How do you cover an exposed tryptophan and a few aliphatic side chains when charged residues lie all around them? That is the problem posed by this site on the putative integrase/recombinase y4gC from Sinorhizobium fredii, approached here with a 78-residue helical minibinder. Every structure and outcome below is computed, not measured.

Target sequence: MPSILERDQIAAVLVSASRDKTPAGLRDHAILQLLATYGLRSGEIRNMRIEDIDWRTETIRVRHSKTQAYTLLPLTEPVGEAILVYLRSGRPATDARELFVRTRAPYRKLDKLYSMVRRRLRDAGVKPRGKRGPHIFRHARATELLRAAVPQKIIGELLGHRSIASTAPYLKLATEDLRAIALDLPGTEVSA

Starting binder: SLRRSFDEMERSFYELGLSEELLERVARGDPEARREVDRKLAEGTEDAAFYAFIYLVQMLGPEKVEIAQEAWPRFRAR

The predicted pose of the binder on its target:
């Protein structure tokens, strides 16, 4: 069985990626922050648009790739700051609607995240047993939420189970409950 | 902080002379309003235009994605 990424390993990946100040490094760091904080699926990240970030209400709208359904998640400060740095200094000029684009022409949405994630894990010296793609962050986030005694129904909402409508009234209230849980990352500070 | 970033987005938007009324006209597909937004963003500093554009995209929202996309390419041509 593959091991679960521990907090120290997640922090190492984020610190390692943050040292790469190239456009690709700024993009990859923002993607890794999203993976580490929310456990998003590759498609959810690849399809994210600039307008899905609500800076006023501090929420992120996560679109599900095969439906019009979406989930609202709290925008944490480390995630928001990483996205702003990427938008300001890393994202190339493009007509693409997606937030995350290639840093070499053509500047269109990313096709896959697997190779990038595997490389950033390797660069940080993090060697999880088994596959080394985005899903290991999802498993780690689920485990951490269980350890924090988050009800399994809420964990399912956060991680986007298909049968749960993101527009359900309790899901909107859950955004505030998720903020109360303080979606922290190892080695990051939570302002607020 | 995110609050400071949002305040800068809002400040830049209004300091460049953009307004909710202008955005409502853009949302209705008014090409003169769209050109006015482009002109006002071009008059700003790079920083002010960046923050103002992010605020503009947020105000139009996901429901008006095609309109937000039409505004986005011109900002990206810096």
């Amino acid at each position: 069985m593959p091991s679960i990424l521990e907090r120290d390993q997640i922090a190492a990946v984020l610190v390692s990626a943050s040292r790469d100040k190239t456009p690709a490094g700024l993009r990859d760091h923002a993607i890794l922050q999203l993976l580490a904080t929310y456990g998003l699926r590759s498609g959810e990240i690849r399809n994210m648009r600039i307008e899905d970030i609500d800076w006023r209400t501090e929420t992120i709208r996560v679109r599900h790739s095969k439906t019009q359904a979406y989930t609202l998640l709290p925008l944490t400060e480390p995630v928001g700051e990483a996205i702003l740095v990427y938008l300001r200094s890393g994202r190339p000029a493009t007509d693409a609607r997606e937030l995350f684009v290639r840093t070499r022409a053509p500047y269109r949405k990313l096709d896959k995240l697997y190779s990038m994630v595997r490389r950033r894990l390797r660069d940080a010296g993090v060697k999880p047993r088994g596959k080394r793609g985005p899903h290991i962050f999802r498993h780690a986030r689920a485990t951490e939420l269980l350890r924090a005694a988050v009800p399994q129904k809420i964990i399912g909402e956060l991680l986007g189970h298909r049968s749960i409508a993101s527009t359900a009234p309790y899901l909107k209230l859950a955004t505030e409950d998720l903020r109360a849980i303080a979606l922290d990352l190892p080695g990051t500070e939570v302002s607020a | 902080s995110l609050r400071r970033s949002f305040d800068e987005m809002e400040r830049s938007f209004y300091e460049l002379g953009l307004s909710e009324e202008l955005l409502e006209r853009v949302a209705r597909g008014d090409p003169e309003a769209r050109r006015e937004v482009d002109r006002k963003l071009a008059e700003g500093t790079e920083d002010a235009a960046f923050y103002a554009f992010i605020y503009l995209v947020q105000m139009l929202g996901p429901e008006k994605v095609e309109i937000a996309q039409e505004a986005w390419p011109r900002f990206r041509a810096r």

Each variant is built on the best design so far, called the reference, and compared with it.

With M9V/Y51D in place, the binder is predicted to fall far below the starting reference. Binder Met9 had rested on target Trp55 and Leu84, while Tyr51 grazed target Arg88. Valine has less reach and aspartate replaces a ring with a charge, but the variant has no reliable pose to show which matters.

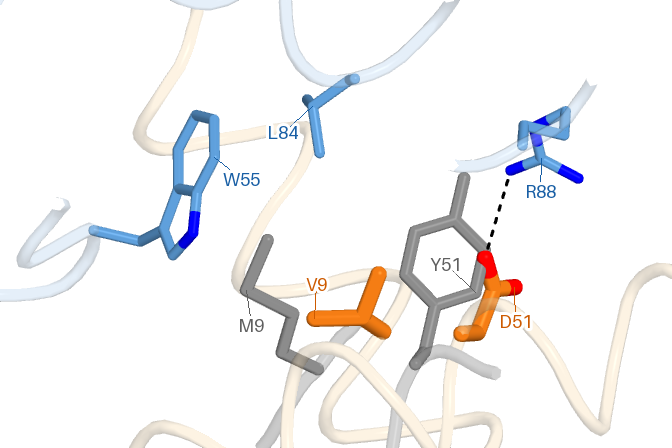
M9V/Y51D with target Trp55, Leu84 and Arg88; old side chains are gray, new ones orange and target residues blue. Dashes in these pictures mark polar contacts in a single prediction; the description keeps to bonds found in a majority of the models.

My read on Q58D/R76I is a large predicted loss in affinity. Binder Gln58 and Arg76 had hydrogen-bonded to the target backbone at Trp55 and Arg91, respectively. Isoleucine's side chain cannot do that, and aspartate may be repelled by target Asp54, though the new placement is uncertain.

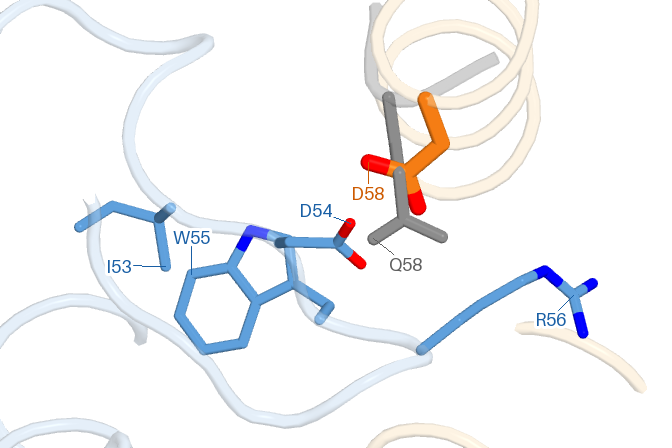
Q58D with target Ile53, Asp54, Trp55 and Arg56.

If the binder undergoes M9V/V57I, its complex is expected to form much less readily. Binder Val57 had lain against target Glu51, and no dependable pose remains. A second setback involving M9V suggests that methionine's reach matters, without isolating it.

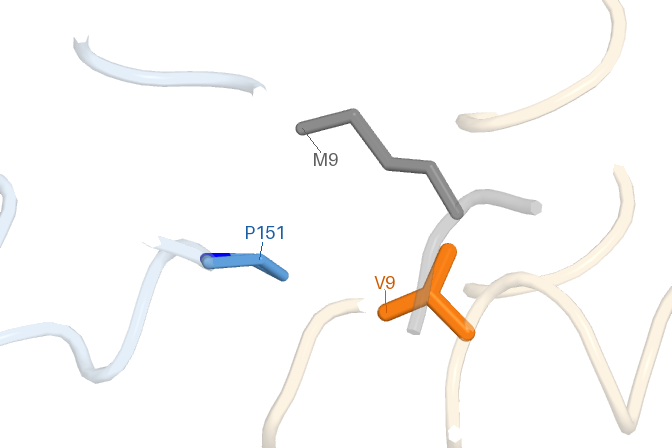
M9V with target Pro151, the old binder overlaid on the new pose.

With M9F/I54L, the modelled binder greatly underperforms the reference. Both original side chains touched target Trp55. Their replacements are still hydrophobic, yet the binder cannot be placed confidently, so shape probably counts here too.

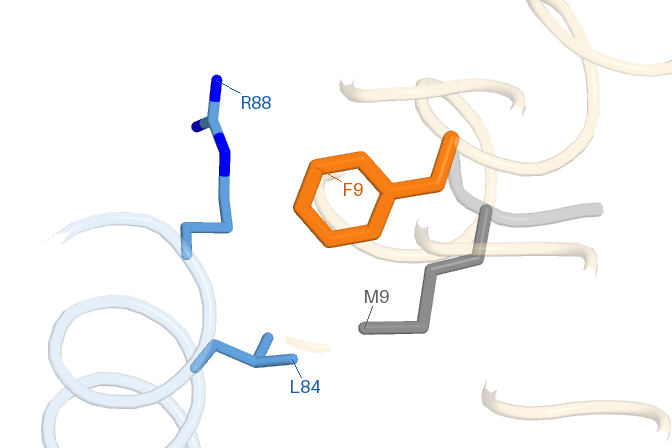
M9F with target Leu84 and Arg88, the old binder overlaid on the new pose.

I read F6Y/Q69L as a predicted gain in affinity. Binder Tyr6 keeps phenylalanine's contacts with target Trp55 and Arg56. Leu69 gives up a hydrogen bond to target Arg97 but still lies against it, and reaches target Ile50, a natural partner for leucine. Arg97 now pairs with binder Glu66 and the Pro62 backbone, which may compensate. Both substitutions enter the reference.

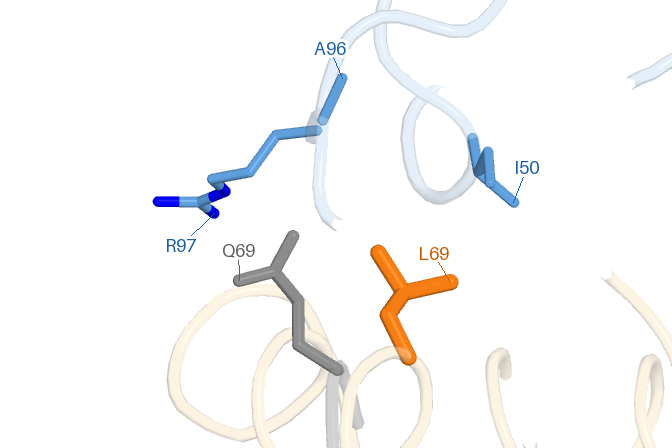
Q69L with target Ile50, Ala96 and Arg97, the old binder overlaid on the new pose.

After S1M/P62G, the complex is predicted to form far less readily. Binder Ser1 and Pro62 had made backbone hydrogen bonds to target Glu77 and Arg97, respectively. Glycine may loosen the loop between binder helices 4 and 5, but there is no trustworthy pose to check.

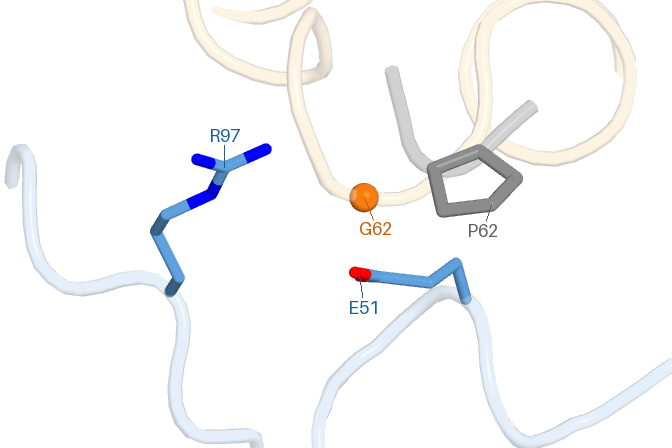
P62G with target Glu51 and Arg97.

Carrying Y6E/V65Y, the binder is computed to trail the reference badly. Binder Tyr65 extends beyond valine's contact with target Glu51, hydrogen-bonding to the backbone of Ile50 and Arg97. Binder Glu6, however, loses target Arg56 and sits near the like charge of Glu58, and the Pro62 hydrogen bond disappears. These costs may outweigh the added contacts.

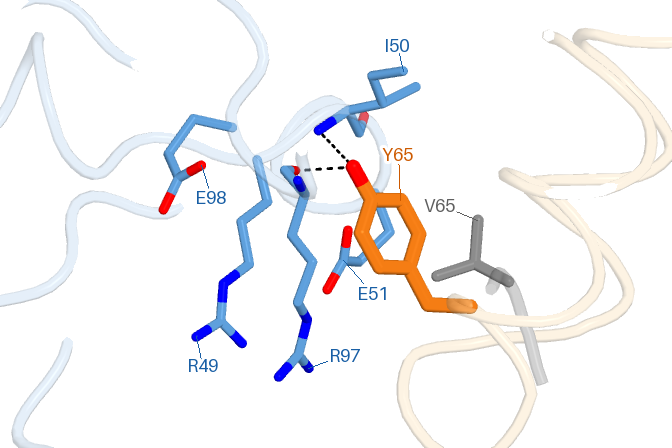
V65Y with target Arg49, Ile50, Glu51 and Arg97.

For Q58D/E66R, the prediction is a loss in affinity. Binder Asp58 keeps the bond to the target's Trp55 backbone but brings negative charge close to Asp54. Binder Arg66 abandons the salt bridge to target Arg97. Either charge change could be responsible.

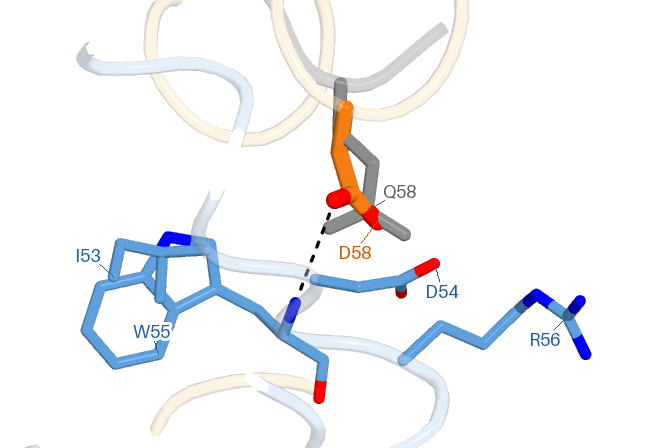
Q58D with target Ile53, Asp54, Trp55 and Arg56.

If the binder takes on D47E/Y51D, the modelled complex forms much less readily. Binder Asp47 had a salt bridge to target Arg88, while Tyr51 had no stable contact. No reliable pose emerges, as with the earlier Y51D variant. Perhaps tyrosine supports the binder's own fold; the contacts cannot say.

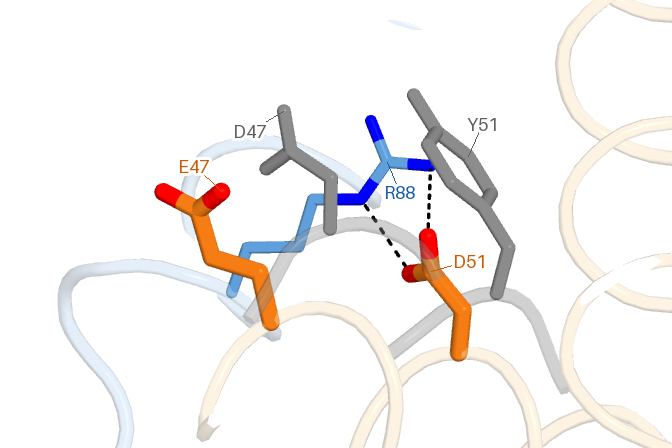
D47E/Y51D with target Arg88.

With K40R/R76K in place, the binder is predicted to outperform the reference. Binder position 40 makes no lasting target contact before or after. Position 76 trades packing on target Pro92 and Ala93 for a hydrogen bond to the Arg88 backbone, while binder Val57 and Pro73 meet target Glu51 and Thr94. A small reseating may explain the gain, and both substitutions carry forward.

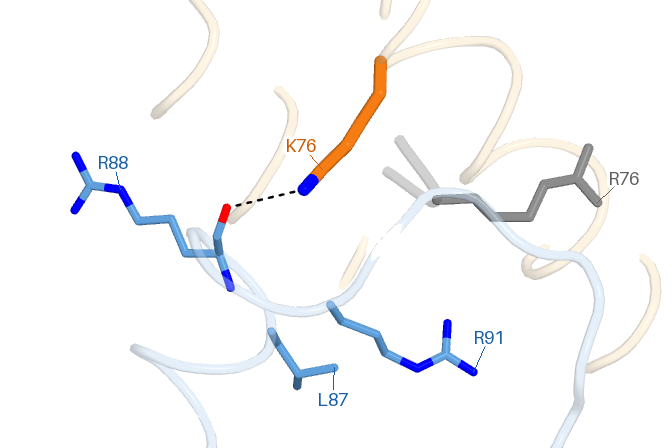
R76K with target Leu87, Arg88 and Arg91, the old binder overlaid on the new pose.

My read on D47E/K76A is no real difference in predicted affinity. Binder Glu47 keeps the salt bridge to target Arg88 and adds packing. Ala76 loses lysine's hydrogen bond, but the backbone of binder Arg78 now bonds to that of target Arg88. These effects may cancel, and the reference stays.

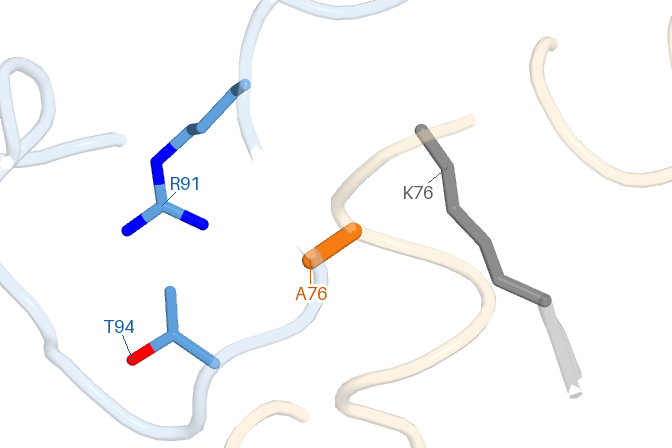
K76A with target Arg91 and Thr94, the old binder overlaid on the new pose.

Given S1H/W72F, the complex is expected to form far less readily. Binder His1 gains a backbone hydrogen bond to target Glu77, but Phe72 loses tryptophan's contact with target Leu87. Binder Leu69, Pro73 and Lys76 also lose contacts, suggesting that the larger ring helps seat helix 5.

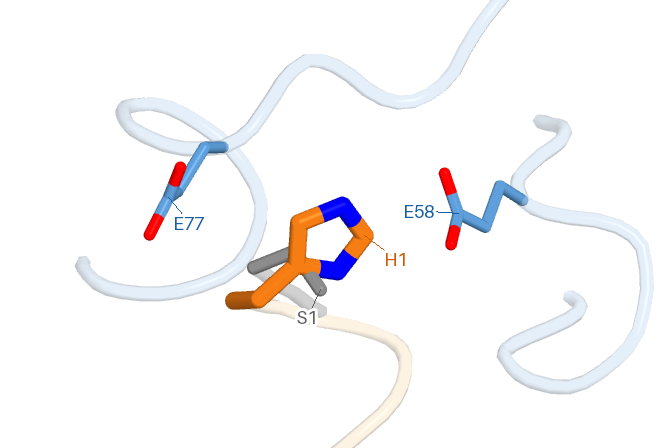
S1H with target Glu58 and Glu77.

With L2V/R3V, the modelled binder falls far short of the reference. Binder Leu2 had spanned target Trp55, Glu58, Leu75, Glu77 and Gly80; the shorter valine misses Glu77 and Gly80. Binder Val3 engages Glu58 more than arginine did, but Ile54 leaves target Trp55. Valine's low helix propensity may add to the cost.

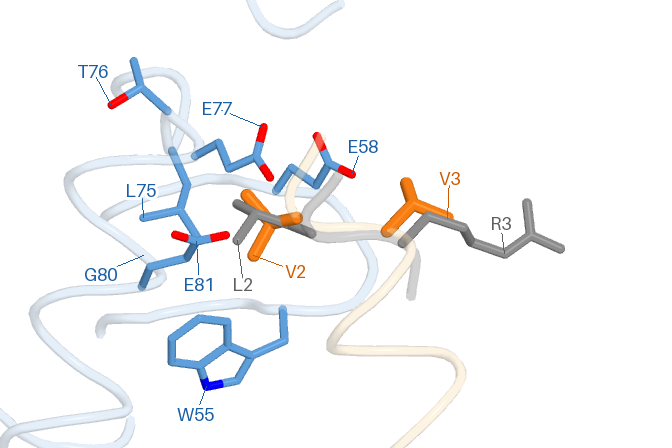
L2V/R3V with target Trp55, Glu58, Leu75, Glu77 and Gly80.

I read D47E/P73V as a large predicted gain in affinity. Binder Glu47 again adds packing to its salt bridge with target Arg88. Val73 covers target Ala93 as well as Thr94, and binder Val57 reaches target Ile50, though Lys76 loses its hydrogen bond. Replacing proline also restores a backbone NH, which may steady helix 5. D47E brought no gain in earlier pairings, which points toward P73V without proving it. Both join the reference.

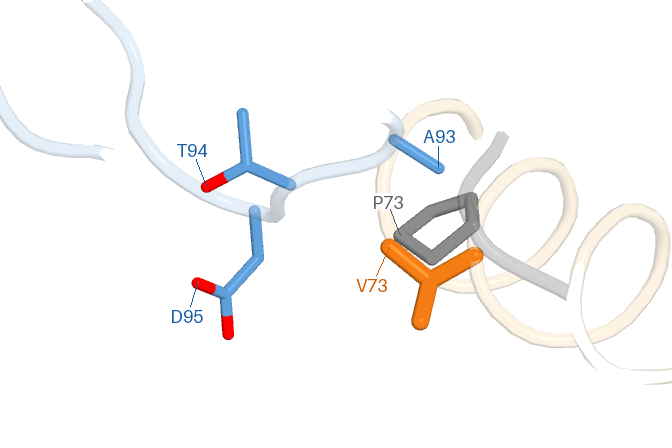
P73V with target Ala93, Thr94 and Asp95.

If the binder undergoes S1H/F50E, its complex is predicted to form less readily. Binder Phe50 had covered target Leu84, Leu87 and Arg88; glutamate forms a salt bridge with Arg88 but leaves both leucines. Binder Tyr51 moves onto Leu84 and Arg88, and the His1 backbone bonds to target Glu77 and Glu81, apparently without repaying the lost hydrophobic packing.

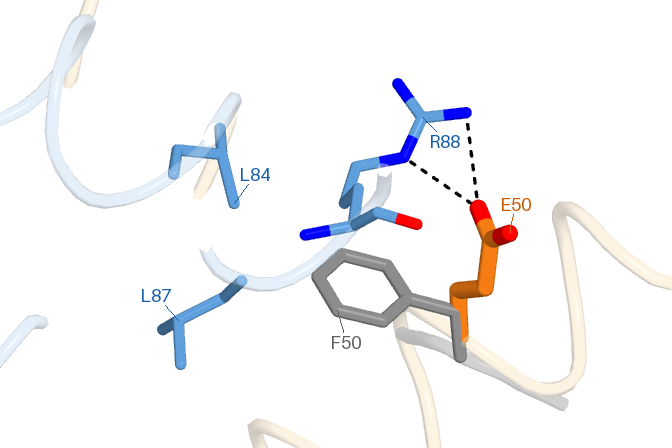
F50E with target Leu84, Leu87 and Arg88.

With F53W/K76W in place, the binder is computed to roughly match the reference. The binder's new tryptophans touch the same target residues as their predecessors, Ile50 and Ala93. Extra bulk seems to buy little, and neither is kept.

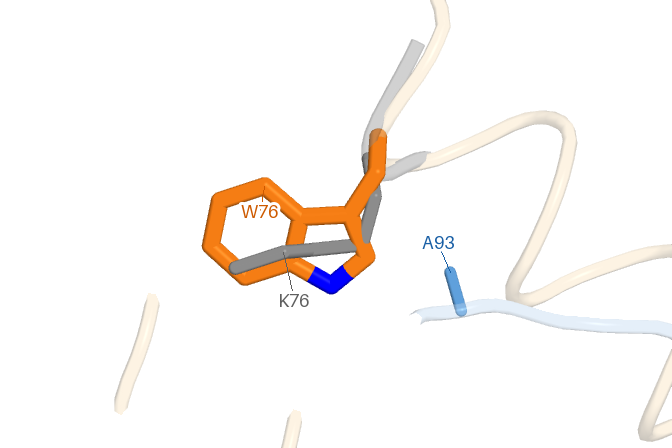
K76W with target Ala93.

The best design overall carries F6Y/K40R/D47E/Q69L/P73V/R76K. It is predicted to be far better than the start, with a confidently modelled interface.

Final binder: SLRRSYDEMERSFYELGLSEELLERVARGDPEARREVDRRLAEGTEEAAFYAFIYLVQMLGPEKVEIALEAWVRFKAR

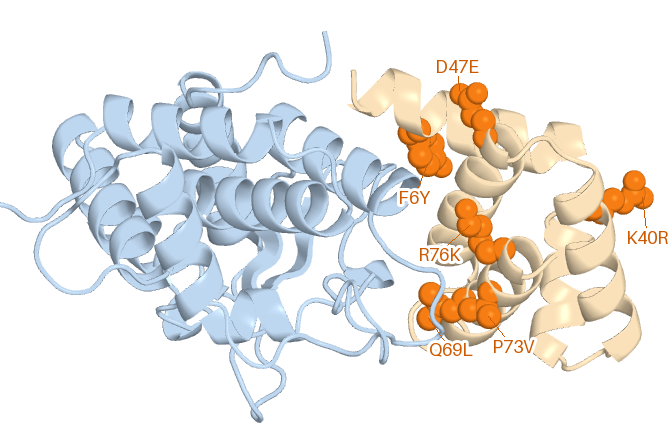
The final complex, with the target pale blue, the binder pale orange and side chains that differ from the start as orange spheres.

The predictions favor well-fitted hydrophobic side chains, although paired substitutions leave individual roles inferred. Binder Tyr6, Met9 and Ile54 surround target Trp55, Leu2 reaches target Leu75 and Gly80, and Phe50 covers target Leu84 and Leu87. Target Ile50 takes an aromatic at binder position 53 alongside aliphatic Val57 and Leu69, while binder Trp72 and Val73 meet the target loop around Ala93. Among polar contacts, the models favor an acid at binder position 47 for target Arg88, neutral Gln58 for the Trp55 backbone, and Pro62 presenting its backbone to target Arg97. Binder position 76 accepts several sizes.

The predictions argue against acids at binder positions 6, 50, 51 and 58, smaller side chains at 2, 9 and 72, glycine at 62 and charge reversal at 66. In these models, extra hydrogen bonds do not reliably make up for lost hydrophobic fit.